# Side-chain substitutions in a minibinder for archaeal prefoldin subunit alpha

The starting design is a 64-residue helical minibinder set against an archaeal prefoldin alpha subunit.

Target sequence: MDSPHDIQMQELQQGLQGLQEQLQLLQRQKNELDHLTDSLTELQKNKNEDTVLVPFGAGIFVQAKIENSEKVILNVGANVVVEKNIADTLALVAKQSKELQTIEQSMQEELAHMSQQLQFLQMSQASE

Starting binder: SALEEALERVRRILREGSDSARADLRRVIEEARRSGVSRRELRVALWRVFTPAGQFQLFLFLMS

All structures and outcomes here are model-based predictions, untested by experiment.

The binder's third helix lies against two target helices, one carrying Gln22, Leu25, Leu26 and Gln29, the other running through Glu99, Ile103 and Glu110. Its fourth helix brings hydrophobic side chains to the target's Leu100, Ile103 and Val76, while its second helix reaches the strand and loop region from Val76 to Val80. Each candidate is made from the best design so far, called the incumbent, and compared with it.

## 1. W47Q

The binder's Trp47, in helix 3, contacts the target's Gln22, Leu25, Leu26, Gln29, Ile103 and Met107 and hydrogen-bonds to Gln29. W47Q is expected to lower affinity sharply. The candidate has no reliable modelled position on the target. Glutamine can donate a hydrogen bond, but probably cannot replace the broad ring that bridges both target helices.

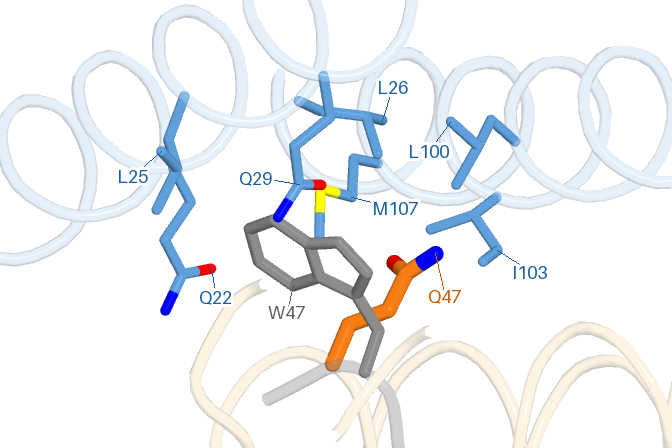
W47Q overlaid on the earlier pose, with the old side chain gray, the new one orange, and target residues including Leu25, Gln29 and Ile103 blue. Throughout, dashed lines are the polar contacts of just the one model drawn; only those that persist from model to model count as bonds in the text.

## 2. R48N

Next along the binder helix, Arg48 lies against the target's Gln22, hydrogen-bonds to it and forms a salt bridge with Glu110. With R48N, predicted binding falls far below the incumbent's. No dependable complex emerges, plausibly because asparagine is too short to span these partners and has no charge.

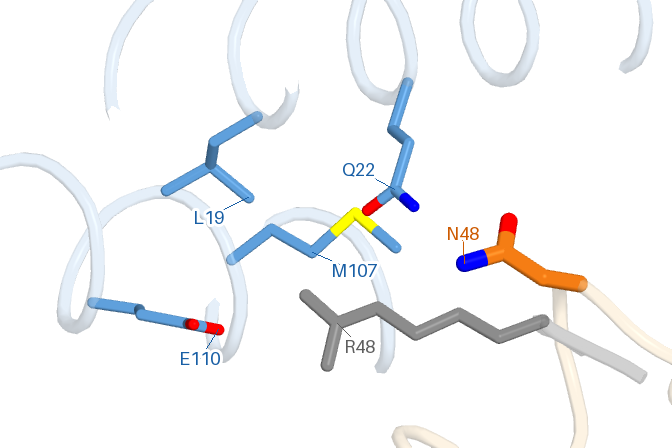
R48N overlaid on the earlier pose, near target Gln22 and Glu110.

## 3. F56I

In binder helix 4, Phe56 rests against the target's Gln29 and Leu100. The F56I variant seems, in the model, to bind much less strongly than the incumbent. Its placement is uncertain. Isoleucine is also hydrophobic, so the loss suggests that the ring's size or flat shape matters.

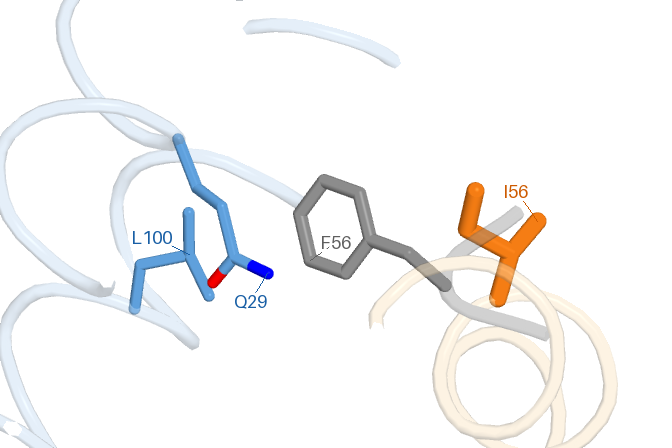
F56I overlaid on the earlier pose, beside target Gln29 and Leu100.

## 4. R48L

This substitution puts leucine in place of the binder's Arg48, the link between target Gln22 and Glu110. The R48L interface is predicted to bind far worse. The model cannot settle on a docked arrangement. Leucine supplies nonpolar bulk but neither a hydrogen bond nor a charge, which likely explains the loss.

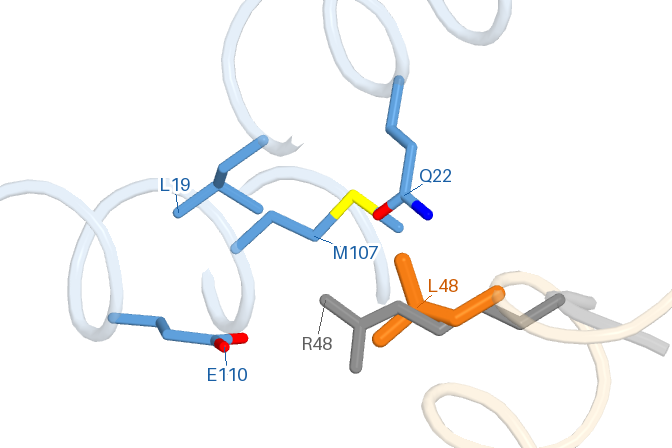
R48L overlaid on the earlier pose, with target Leu19, Gln22, Met107 and Glu110.

## 5. S64A

The binder's last residue, Ser64, sits in a loop and only grazes the target's Leu92, Lys95 and Gln96. The S64A change greatly decreases computed affinity. The complex is no longer predicted with confidence, a result that such marginal contacts do not explain.

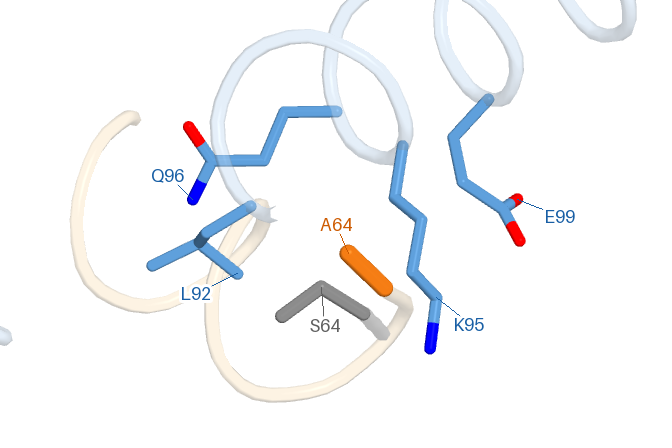
S64A near target Leu92, Lys95, Gln96 and Glu99.

## 6. R43L

The binder's Arg43, in helix 3, lies along the target's Glu99, Thr102 and Ile103 and forms a salt bridge with Glu99. Variant R43L shows a large predicted loss in affinity. It finds no well-defined position. Leucine cannot make the salt bridge, although without a trustworthy structure the cause remains open.

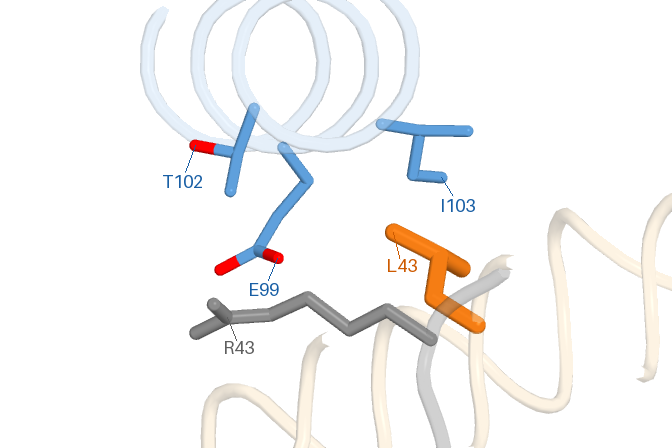
R43L overlaid on the earlier pose, facing target Glu99, Thr102 and Ile103.

## 7. R22V

From binder helix 2, Arg22 touches the target's Val76, Ala78 and Val80. R22V is expected to raise affinity, and the candidate becomes the incumbent. Val22 retains only the contact with Val80. Elsewhere, binder Leu60 gains target Leu33 and binder Leu58 loses target Gly77. A compact nonpolar residue probably suits this hydrophobic patch better than a charge with no salt-bridge partner.

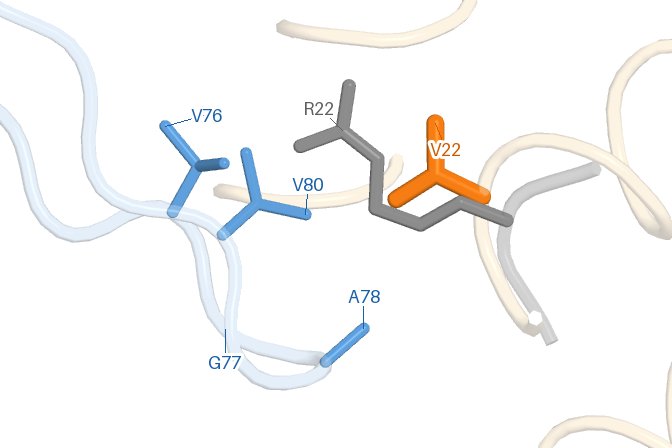
R22V beside target Val76, Gly77, Ala78 and Val80.

## 8. L60V

In the R22V incumbent, Leu60 of binder helix 4 contacts the target's Leu33, Gln96 and Leu100. L60V sends predicted binding steeply down. No credible docking remains. Valine is shorter and less favorable in a helix, so it may both fall short of the target and unsettle the binder.

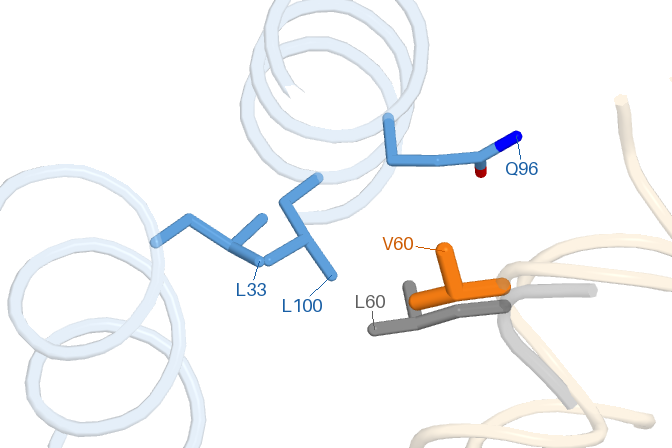
L60V among target Leu33, Gln96 and Leu100.

## 9. T51N

The incumbent's Thr51, in helix 3, touches the target's Leu25 and hydrogen-bonds to Gln29. The T51N variant is predicted to bind more strongly, making R22V+T51N the incumbent. Asn51 keeps both interactions, while binder Leu60 loses target Leu33. The contacts do not account for the gain, though the amide may meet Gln29 with better geometry.

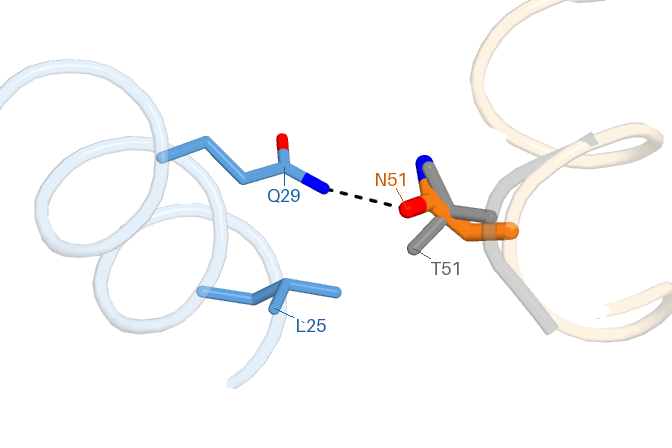
T51N next to target Leu25 and Gln29.

## 10. N51V

Valine now replaces the binder's Asn51, which touches target Leu25 and hydrogen-bonds to Gln29. For N51V, the modelled interface binds far worse. Val51 merely brushes Leu25 and cannot form the hydrogen bond. Binder Trp47 also loses its contact with Leu25 and its bond to Gln29, and binder Arg40 no longer rests against target Ser106. Since valine resembles threonine in shape, the missing polar group is the likely cause.

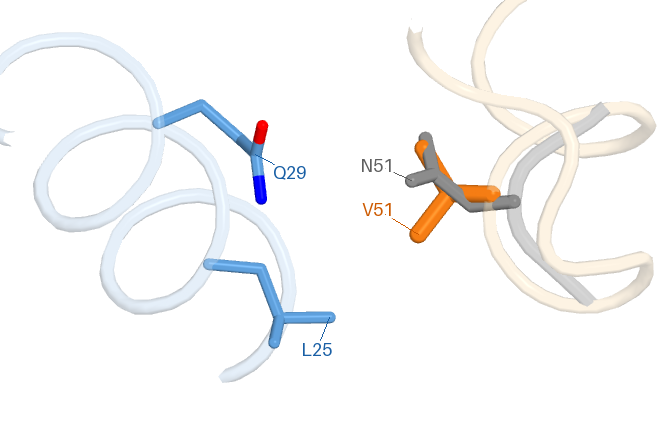
N51V next to target Leu25 and Gln29.

## 11. F56S

The binder's Phe56 still covers the target's Gln29 and Leu100. Changing it to serine greatly decreases predicted affinity. Ser56 hydrogen-bonds to Gln29 but leaves Leu100, and binder Leu60 picks up target Glu99. Meanwhile, binder Trp47 and Asn51 lose their hydrogen bonds to Gln29, and binder Arg48 loses its bond to target Gln22. Together with F56I, this suggests that the ring helps hold the surrounding interface in place.

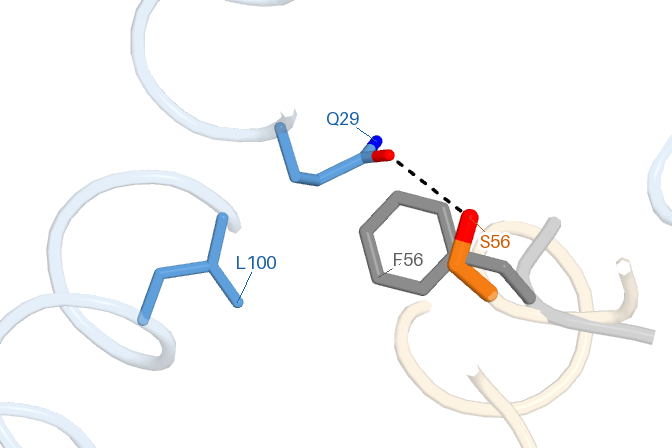
F56S beside target Gln29 and Leu100.

## 12. R48S

Serine takes the place of the binder's Arg48, which engages target Gln22 and Glu110. Variant R48S gives a large loss in computed affinity. Its binding position is unresolved. Like asparagine, serine is polar but presumably lacks the necessary reach and charge.

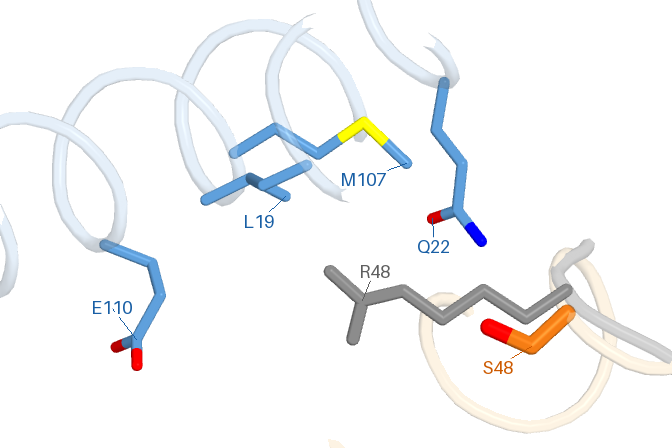
R48S overlaid on the earlier pose, near target Gln22 and Glu110.

## 13. R40Y

Early in binder helix 3, Arg40 touches and hydrogen-bonds to the target's Ser106 and forms a salt bridge with Glu109. R40Y is expected to lower affinity substantially. Tyr40 still lies against Ser106 but makes neither polar interaction, so surface contact alone appears insufficient here.

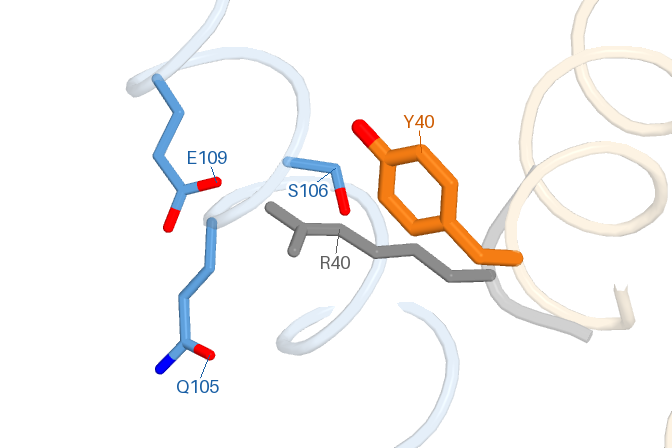
R40Y facing target Gln105, Ser106 and Glu109.

## 14. R40K

Lysine replaces the same binder arginine, partner to target Ser106 and Glu109. With R40K, predicted binding is about level, and the incumbent stays. Lys40 keeps the Ser106 contact and the Glu109 salt bridge without the hydrogen bond. Comparison with tyrosine points to positive charge as the important property.

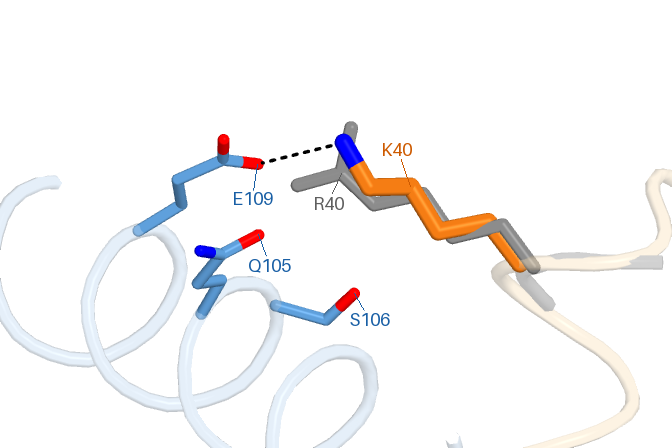
R40K facing target Gln105, Ser106 and Glu109.

## 15. R48K

The same exchange is made at binder Arg48, between target Gln22 and Glu110. The R48K variant seems to bind far less strongly in the model. It cannot be placed with any certainty. Charge alone is apparently not enough: arginine's longer side chain and branched guanidinium group may be needed to engage both partners at once.

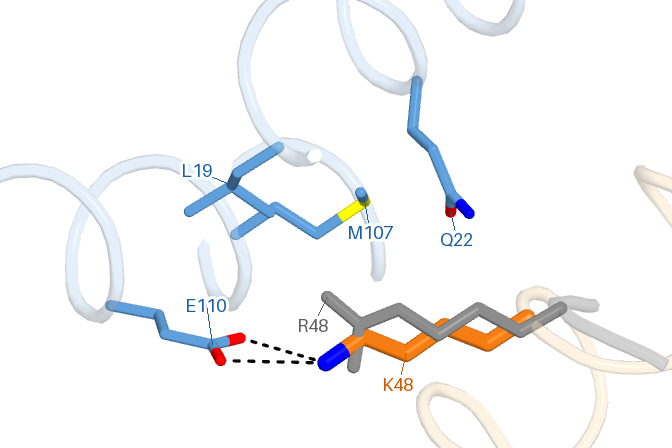
R48K overlaid on the earlier pose, near target Gln22 and Glu110.

## 16. S64A

In the R22V+T51N incumbent, binder Ser64 makes a backbone hydrogen bond to the target's Lys95. With S64A, the interface is predicted to bind about as well, and the incumbent is retained. Ala64 rests against target Lys95 and Gln96. The contrast with candidate 5 suggests that the serine side chain is not essential, and that the starting interface was more easily disturbed.

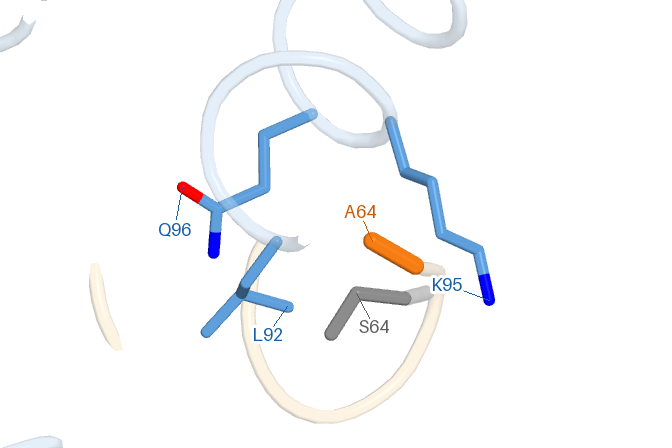
S64A near target Leu92, Lys95 and Gln96.

## 17. A21E

Ala21, in binder helix 2, makes only glancing contact with the target's Ala78. The A21E change does not appreciably alter predicted affinity and is not carried forward. Glu21 has no persistent target contact, while binder Val44 gains target Ile103 and binder Leu58 loses Ala78. The position probably lies far enough toward the edge to accommodate a charge.

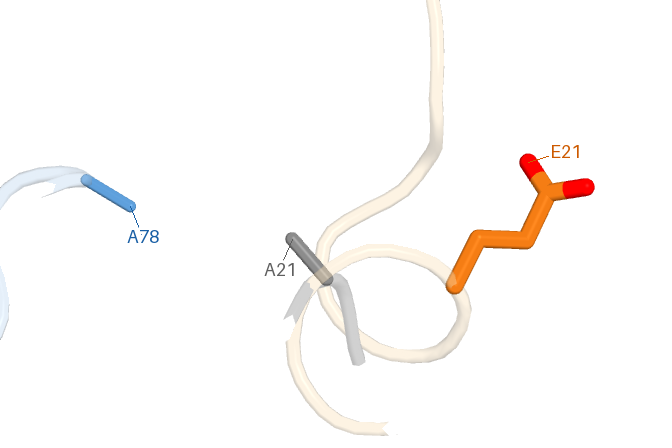
A21E near target Ala78.

## 18. R43L

In the R22V+T51N incumbent, binder Arg43 still contacts target Glu99, Thr102 and Ile103, with a salt bridge to Glu99. Variant R43L shows a predicted gain in affinity and becomes the incumbent. Leu43 touches the same residues without the salt bridge, and binder Val44 gains contact with Ile103. Leucine may improve hydrophobic packing there. Because it fared much worse in candidate 6, the benefit appears to depend on one or both intervening substitutions, perhaps through a steadier interface.

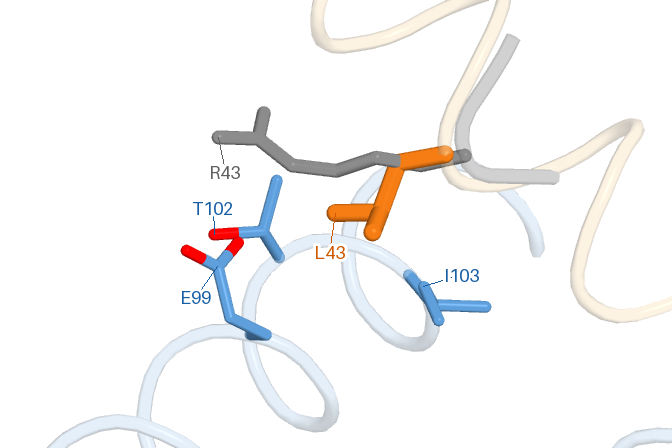
R43L facing target Glu99, Thr102 and Ile103.

## 19. W47M

The binder's Trp47 still spans target Gln22, Leu25, Leu26, Gln29, Ile103 and Met107, and hydrogen-bonds to Gln29. W47M is expected to lower affinity severely. The model yields no convincing complex. Methionine offers hydrophobicity and glutamine offered polarity, but the site seems to need tryptophan's combination of a large rigid surface and a hydrogen-bond donor.

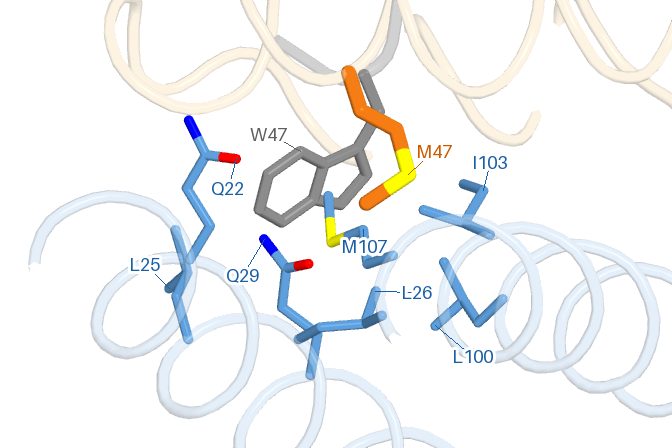
W47M overlaid on the earlier pose, among target residues including Leu25, Gln29, Ile103 and Met107.

## The resulting design

The best design is R22V+T51N+R43L, which has a confidently modelled interface and is predicted to bind far better than the start.

Final binder: SALEEALERVRRILREGSDSAVADLRRVIEEARRSGVSRRELLVALWRVFNPAGQFQLFLFLMS

In this complex, binder Arg39 forms a salt bridge with target Glu99, the former partner of Arg43. Binder Gln57 and Phe61 touch target Val76, and binder Leu58 makes a backbone-to-backbone hydrogen bond with it.

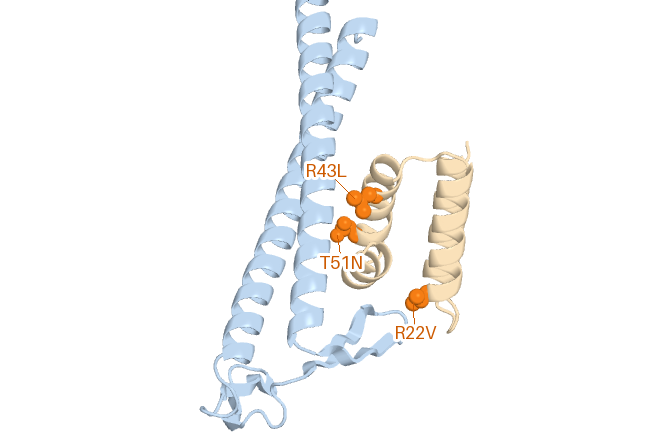
The final complex, with the target pale blue, the binder pale orange and the substituted side chains as orange spheres.

## What the target wants from a binder

The predictions favor a core of large hydrophobic binder residues: Trp47 across the two target helices, with Phe56 and Leu60 against target Leu100. Every smaller replacement tried at these positions is heavily penalized.

Around this core, they favor specific polar partners. Binder position 48 needs arginine for target Gln22 and Glu110, whereas position 40 accepts arginine or lysine for target Glu109. Position 51 suits a hydrogen-bonding partner for target Gln29, with asparagine ahead of threonine. Uncharged residues at 40 or 48, lysine at 48 and valine at 51 are best avoided.

Nonpolar side chains are favored over arginine at binder position 22, beside target Val80, and at position 43, beside target Ile103. Leucine at 43, however, helps only in the design already carrying R22V+T51N, where peripheral positions 21 and 64 also tolerate the changes tried. A substitution is therefore best judged in the design that will carry it.